# Fitting a nanobody to a flavin reductase-like protein

The surface this nanobody covers is a patch of strands and loops, where isoleucines and threonines lie among charged side chains and exposed backbone. It belongs to a flavin reductase-like domain-containing protein from the bacterial candidate phyla.

Target sequence: MKIEVRSNHTRIIHPKHTYLVTSISKDGKGNVCAVAWASPVSHDPPLLMIALQHGHKTTANIKETGIFTINIPSYKLRDQVIAAGTRSGWDVDKIETIPLTFKEGKTGCPVIEECIGWVECTVRDRYRCGDHTVFVGEVISTMAEETHWKGYWDNPEILLHYGGDQFGMGKKT

Starting nanobody: QVQLVESGGGLVQVGGSLRLSCVVSGSTISGKAIGWYRQAPGKRREMVADILTDDSLVYAGSVKGRFTISRDNAKKTSYLQMNNVKPEDTGVYYCRLVNKGVYWGQGTQVTVSS

The predicted pose of the binder on its target:
Amino acid sequence: MKIEVRSNHTRIIHPKHTYLVTSISKDGKGNVCAVAWASPVSHDPPLLMIALQHGHKTTANIKETGIFTINIPSYKLRDQVIAAGTRSGWDVDKIETIPLTFKEGKTGCPVIEECIGWVECTVRDRYRCGDHTVFVGEVISTMAEETHWKGYWDNPEILLHYGGDQFGMGKKT
Amino acid sequence: QVQLVESGGGLVQVGGSLRLSCVVSGSTISGKAIGWYRQAPGKRREMVADILTDDSLVYAGSVKGRFTISRDNAKKTSYLQMNNVKPEDTGVYYCRLVNKGVYWGQGTQVTVSS
């Protein structure tokens, strides 16, 4: 028997794979945030989307510079992902305080070395969607750990966000 | 004080050619992402062509085969060769450099007329 869901409606499509999105401001200051609201939206050209709250530092950076990276963490990075999602980039320098190794990507946007892969994007479109801004990114460069990529992720242990502070692990069976 | 100055814009007939230049002062461009973006009337700025930090080249699908990006590191200059231009290529063309910060030029107008 099903019950009527009266709040937190968007959680019905969770659990979702949780990513680390990196960005830079126009003066080169990096930021990182946790994002579960991401999806492919086109095969040809290859386009991905992310949805970010209007007031986030990452949202401001991407509006300003037009580049961002989606980094793919494994479950071992759970604590770093939670830290990136619970602190404001306006209040703290997350690049300096979160224990992750940030490198310059091919676009100049930071990439995260400990992630099993990343995709660097340039913004193609932007939409205001309620309390979030949707960025549609055109894929510029995609990197994956060679030992885990066979045209798809082979046996990843991914971090899943269920809602609120509830997280889990997903793995291929 | 990084500055980017575009030049070479103007009026061009459909099917014609135009070469844009971007001179960078206050920074090197070797090993840096440098590229060209455009903004058509009523549209958002979009990538046209980019040279990535590993020297690989990226083109928007709409210009591939018609436009060529290049650079001269000694002259700190990036070029966009625009061939077989179409009306949809009309817009303001901006040079962009990523070197710690993200720097834009002032833009140069390209108008494609029939």

All structures and effects on binding here are a model's educated guesses, not measurements. Residues are numbered sequentially along each chain, without an antibody numbering scheme. Each round makes replacements in the baseline, the best binder so far.

## Round 1: Position 54

Is the variant with D to F at position 54 a poorer binder than the starting design?

Prediction: Yes, poorer. Binder D54 packs against target K106 and forms a salt bridge with it. Phenylalanine still touches that lysine and reaches target M143, but the pose changes. The extra packing apparently cannot make up for the lost charge pair, and the aspartate stays.

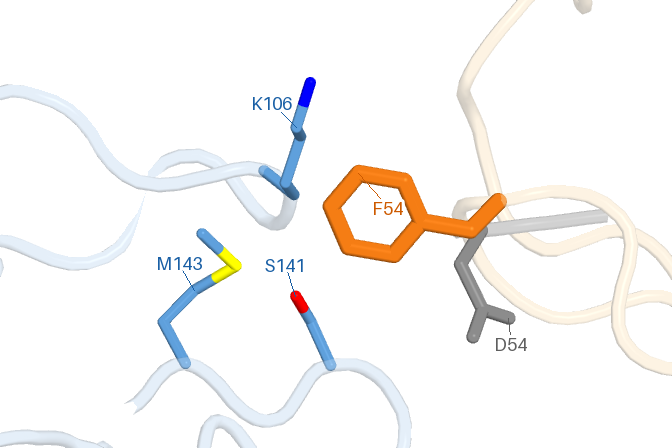
D to F at position 54, with the old binder laid onto the new pose: old side chain gray, new one orange, and target K106, S141 and M143 blue. These views use one predicted model apiece and draw its polar contacts as dashes; the discussion ignores those that don't recur across predictions.

## Round 2: Position 101

Does G to T at position 101 make a stronger or weaker binder?

Prediction: Stronger. The glycine only grazes the target's K26–G28 loop. Threonine hydrogen-bonds to the backbone of target S25 and K26 and rests against K26, so its hydroxyl plausibly anchors the binder's CDR3 loop. Elsewhere, binder R44 leaves the like-charged target R126 for a salt bridge with target D125, which may also help. This becomes the baseline.

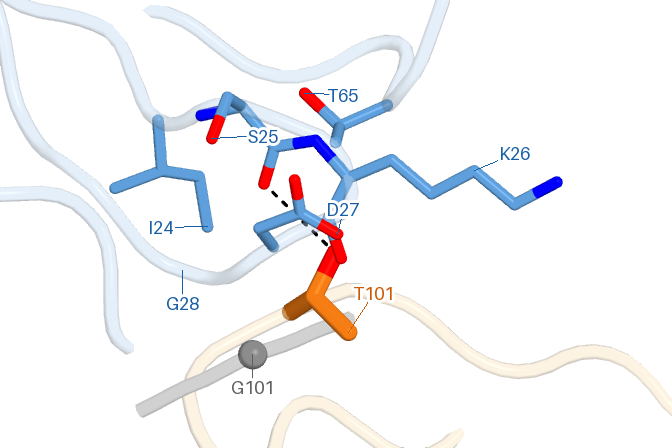
G to T at position 101, beside target I24 through G28 and T65.

## Round 3: Positions 98 and 100

With V to I at position 98 and K to I at position 100, where does the binder stand?

Prediction: Far behind the baseline. Binder V98 sits against target T107 and G108, while binder K100 only brushes target I24 and G28. The variant has no reliable pose, and this pair alone cannot show which replacement is responsible.

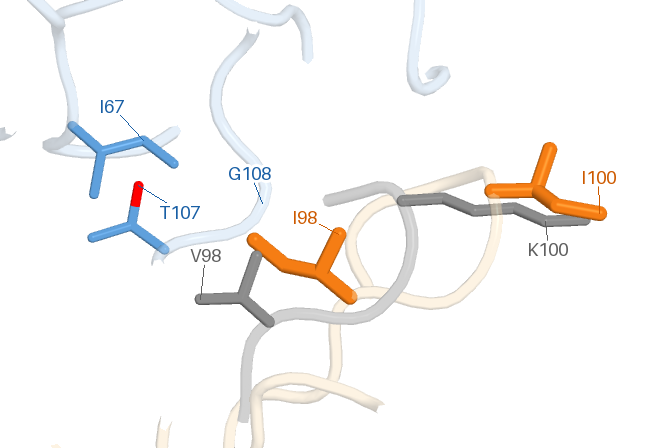
V to I at position 98 and K to I at position 100, with target I67, T107 and G108.

## Round 4: Positions 33 and 52

Do A to Y at position 33 and L to N at position 52 give a poorer binder?

Prediction: Yes, much poorer. Binder A33 and L52 normally meet target T107 and K106, respectively, but the variant cannot be placed with confidence. Tyrosine may crowd the alanine's spot, or asparagine may be too polar to reproduce the leucine's packing.

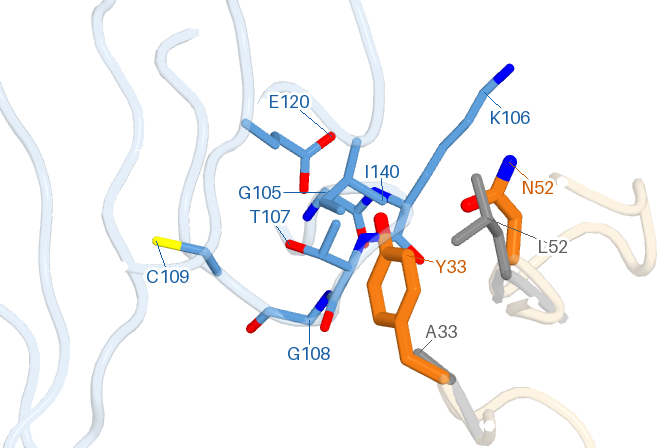
A to Y at position 33 and L to N at position 52, overlaid on the baseline pose near target K106 and T107.

## Round 5: Positions 52 and 100

Is binding stronger or weaker with L to K at position 52 and K to I at position 100?

Prediction: Much weaker, with no clear pose. Binder K100 has little contact to lose, whereas a lysine replacing binder L52 would bring positive charge beside target K106. Repulsion is plausible, though either replacement could be responsible.

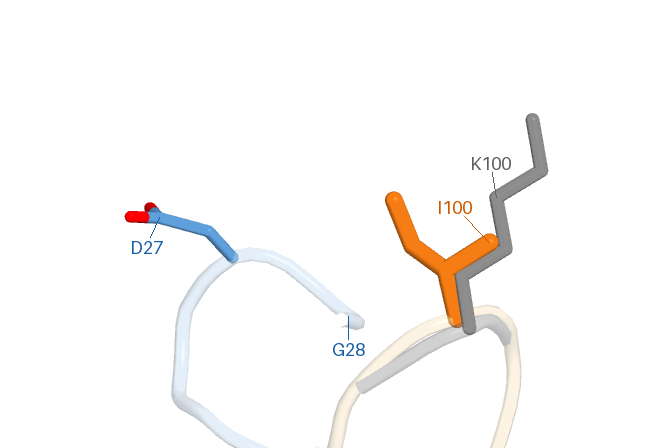
K to I at position 100, overlaid on the baseline pose near target D27 and G28.

## Round 6: Position 98

Where does V to I at position 98, on its own, leave the binder?

Prediction: Far behind the baseline. One extra carbon is enough to leave the pose uncertain, which suggests that valine fits against target T107 and G108 with little room to spare. This could account for round 3, without showing that its other replacement is harmless.

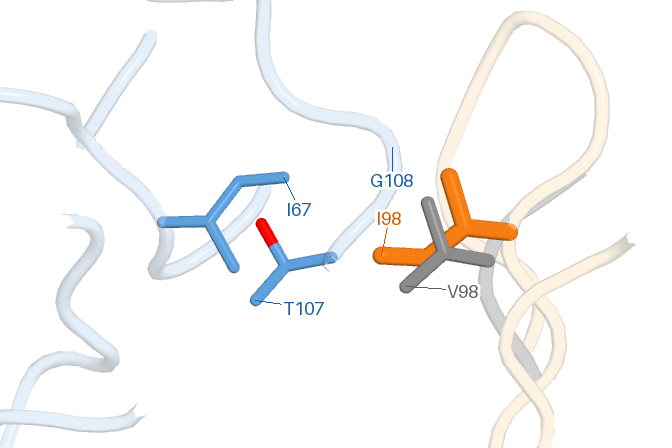
V to I at position 98, with target I67, T107 and G108.

## Round 7: Position 96

Does R to P at position 96 make a poorer binder?

Prediction: Yes, far poorer, with no convincing placement. Binder R96 hydrogen-bonds to target T122. Proline cannot supply that bond and also constrains the backbone, so it may distort the base of CDR3.

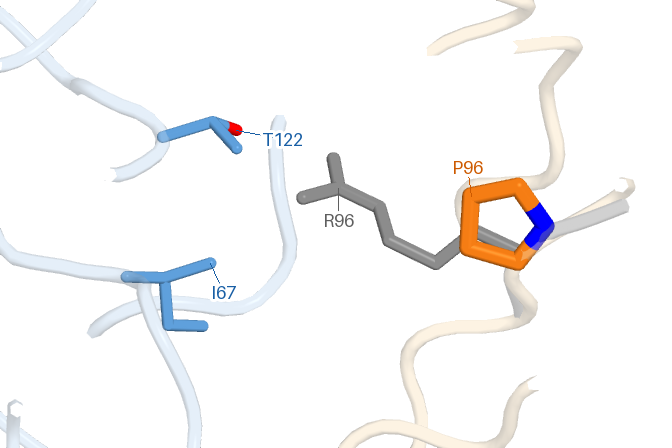
R to P at position 96, overlaid on the baseline pose near target I67 and T122.

## Round 8: Positions 52 and 53

Do L to P at position 52 and T to S at position 53 strengthen or weaken binding?

Prediction: They weaken it greatly, and no dependable pose emerges. Both original residues touch target K106, and binder T53 hydrogen-bonds to the backbone of target G105 and K106. Serine keeps a hydroxyl but loses a methyl group, while proline may bend the binder's CDR2 loop out of alignment.

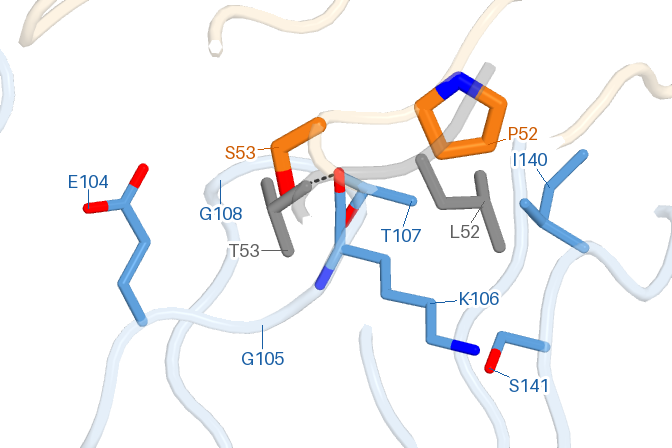
L to P at position 52 and T to S at position 53, beside target E104 through G108.

## Round 9: Positions 52 and 53

How does the variant with L to F at position 52 and T to V at position 53 compare?

Prediction: Far behind the baseline, with its pose unresolved. Valine resembles threonine in shape but has no hydroxyl to offer the target backbone. Phenylalanine may also be too bulky beside target K106; the two effects cannot be separated.

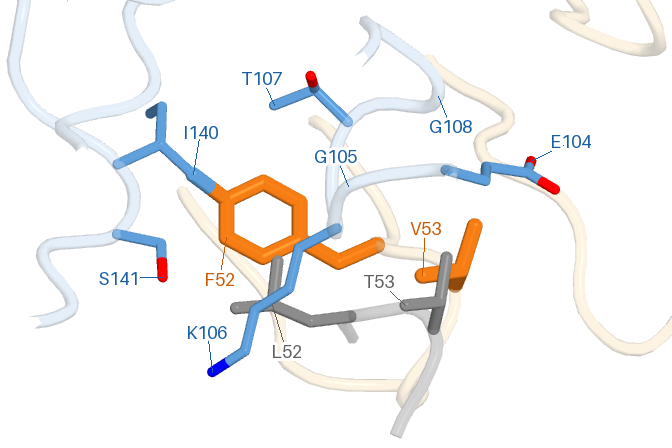
L to F at position 52 and T to V at position 53, with target G105, K106 and I140.

## Round 10: Position 54

Is the binder poorer with D to L at position 54?

Prediction: Yes, much poorer, and it lacks a reliable pose. Leucine is branched like aspartate but cannot form the salt bridge to target K106. Together with round 1, this suggests that the negative charge matters.

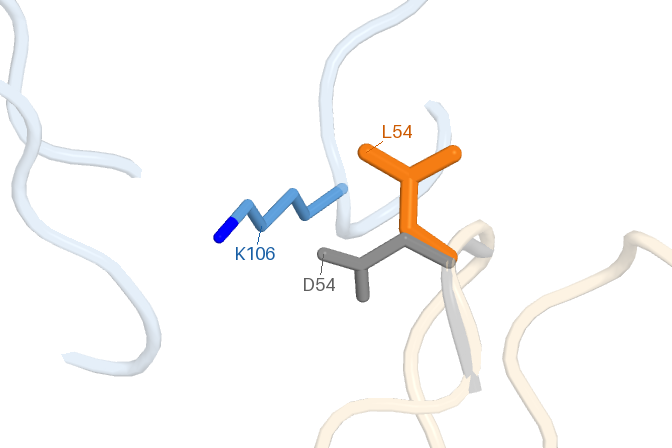
D to L at position 54, overlaid on the baseline pose near target K106.

## Round 11: Positions 54 and 102

With D to W at position 54 and V to Y at position 102, is binding stronger or weaker?

Prediction: Much weaker, with no clear placement. Tryptophan removes the charge partner of target K106, while tyrosine may overfill the space where binder V102 meets target T65 and I67.

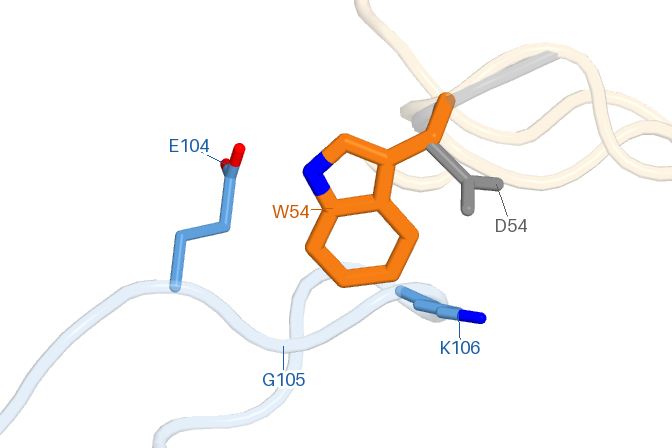
D to W at position 54, overlaid on the baseline pose near target E104, G105 and K106.

## Round 12: Positions 100 and 102

Where do K to R at position 100 and V to N at position 102 put the binder?

Prediction: Far behind the baseline, with an uncertain pose. Arginine preserves the charge at a position with little contact. Asparagine puts a polar amide where valine lies against target T65 and I67, making it the likelier, though unproven, cause.

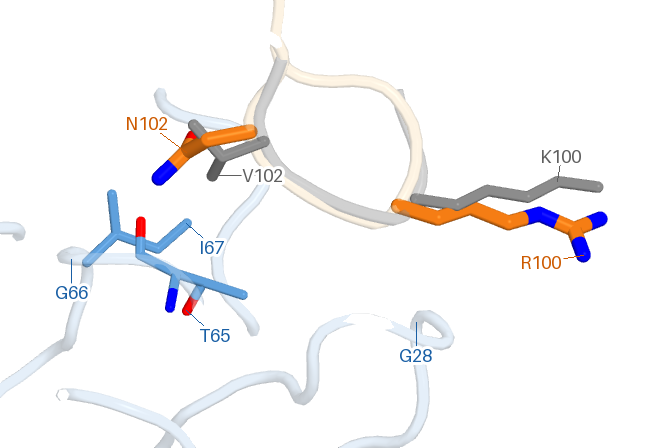
K to R at position 100 and V to N at position 102, overlaid on the baseline pose near target G28, T65 and I67.

## Round 13: Positions 96 and 98

Do R to P at position 96 and V to Y at position 98 yield a poorer binder?

Prediction: Yes, far poorer, without a convincing pose. Proline again removes the hydrogen bond to target T122, and tyrosine probably crowds target T107 and G108, where even isoleucine seems too large.

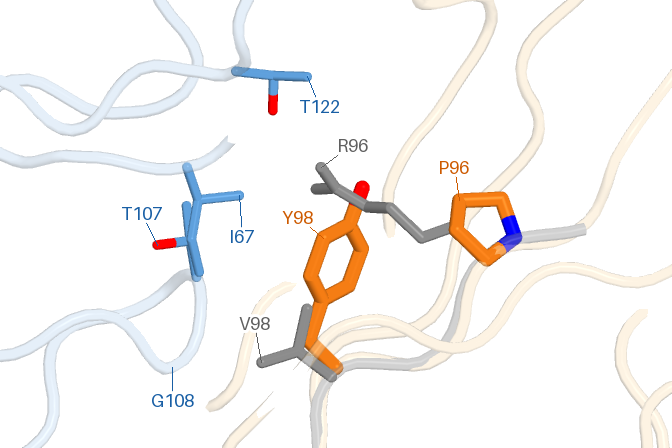
R to P at position 96 and V to Y at position 98, overlaid on the baseline pose near target T107, G108 and T122.

## Round 14: Positions 54 and 56

Is the binder stronger or weaker with D to A at position 54 and S to H at position 56?

Prediction: Much weaker, and it cannot be placed reliably. Binder S56 only skims target K106, while alanine gives up the salt bridge to it. That fits the other losses at position 54, although histidine may contribute.

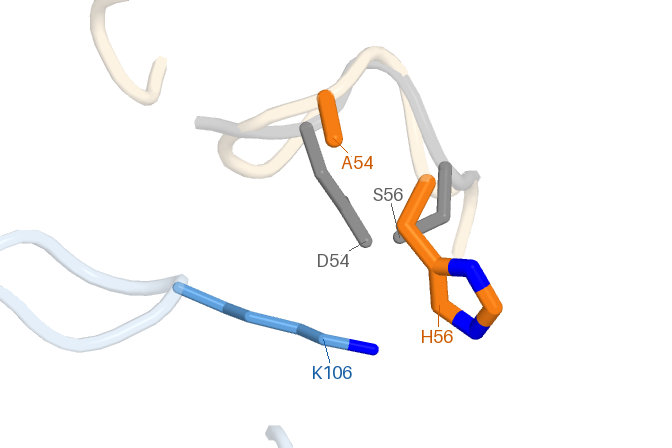
D to A at position 54 and S to H at position 56, overlaid on the baseline pose near target K106.

## Round 15: Positions 50 and 57

Where does the binder stand with D to W at position 50 and L to A at position 57?

Prediction: Ahead of the baseline. Binder D50 scarcely reaches target I140, whereas tryptophan spreads across target I67, T107 and I140. A broad ring plausibly suits this largely nonpolar patch better than a short acid. Binder position 57 has no lasting target contact before or after, so tryptophan is the likelier contributor, though neither replacement is tested alone.

Elsewhere, binder V98 gains contact with target I67 and binder R96 hydrogen-bonds to the backbone of target T65, while binder E46 loses a salt bridge to target R124. Both replacements join the baseline.

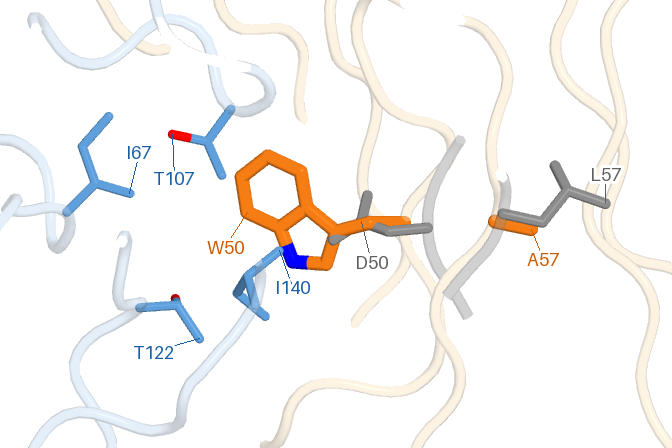
D to W at position 50 and L to A at position 57, with target I67, T107, T122 and I140.

## Round 16: Positions 58 and 101

Is binding poorer with V to A at position 58 and T to R at position 101?

Prediction: Yes, much poorer. Binder position 58 only grazes target I140 either way. Arginine gains a salt bridge with target D27 but loses threonine's hydrogen bonds to the backbone of target S25 and K26. Binder T53 and V98 lose contacts too, and the losses apparently outweigh the new charge pair.

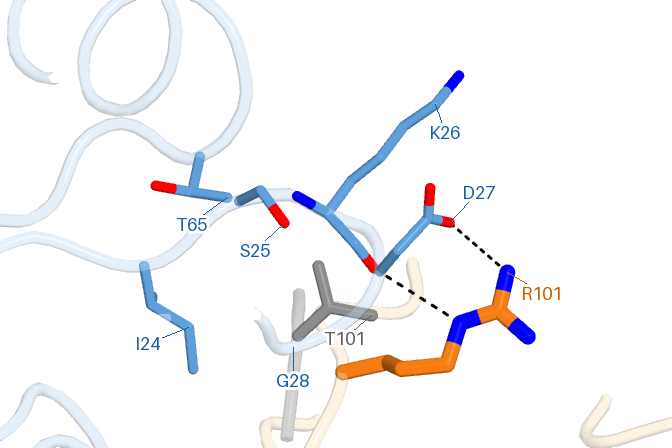
T to R at position 101, beside target I24 through G28 and T65.

## Round 17: Positions 52 and 100

Do L to Y at position 52 and K to R at position 100 make binding stronger or weaker?

Prediction: Much weaker, with no dependable pose. Tyrosine may fit against target K106 less well than leucine does. Arginine would lie near target G28, and since it also appears in round 12, it cannot be assumed harmless.

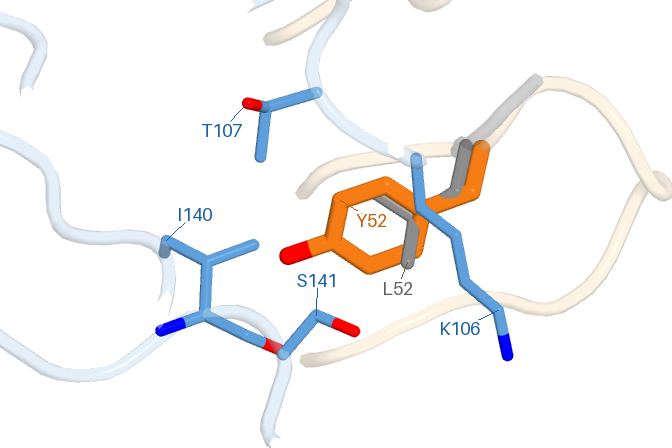
L to Y at position 52, overlaid on the baseline pose near target K106, T107 and I140.

## Round 18: Position 31

How does G to A at position 31 compare with the baseline?

Prediction: Far behind, with the pose in doubt. Binder G31 makes only glancing contact with target E104, so contacts do not explain the loss. The CDR1 loop may need a backbone shape that favors glycine.

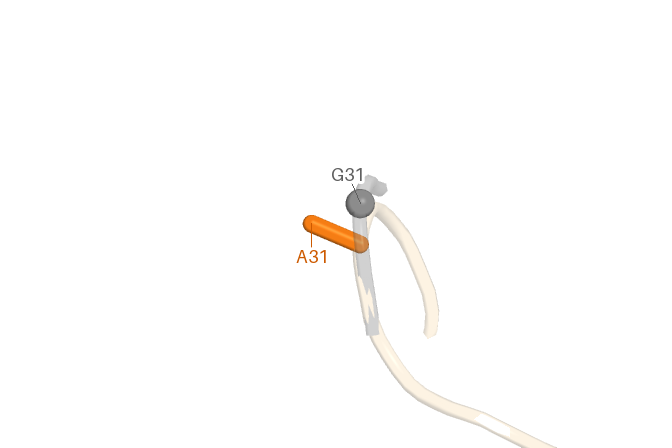
G to A at position 31, with no target residue close enough to draw.

## The resulting design

The best predicted binder comes from round 15. It carries G to T at position 101, D to W at position 50 and L to A at position 57, and its interface is modelled with confidence.

Final nanobody: QVQLVESGGGLVQVGGSLRLSCVVSGSTISGKAIGWYRQAPGKRREMVAWILTDDSAVYAGSVKGRFTISRDNAKKTSYLQMNNVKPEDTGVYYCRLVNKTVYWGQGTQVTVSS

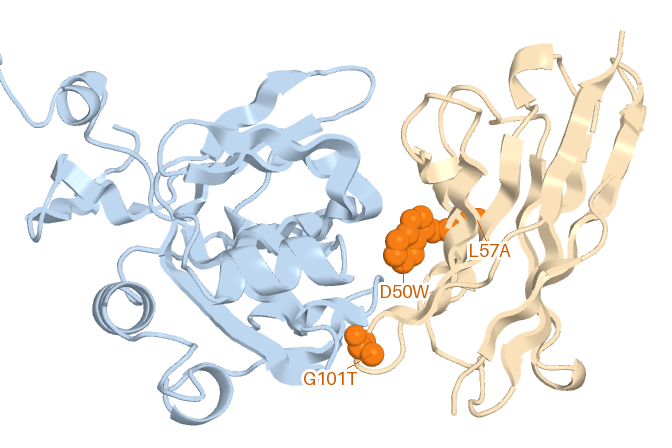
The final complex, with the target pale blue, the binder pale orange and the replaced side chains as orange spheres.

## What this target wants

The predictions favor a short hydrogen-bonding side chain, threonine, at binder position 101, facing the backbone of target S25 and K26. They also favor an acid at binder position 54 for target K106 and, probably, a large aromatic at position 50 to cover target I67, T107 and I140.

Around these, they favor keeping the binder's compact V98, hydrogen-bonding R96 and flexible G31. The binder's small A33, aliphatic L52 and V102, and hydroxyl-bearing T53 also look worth preserving, though that evidence comes only from paired replacements.

The predictions argue against neutralizing binder position 54, enlarging position 98, putting proline at position 96 or trading hydrogen bonds to the target backbone for a salt bridge. Added bulk appears useful where it fills unused space, and costly where the fit is already close.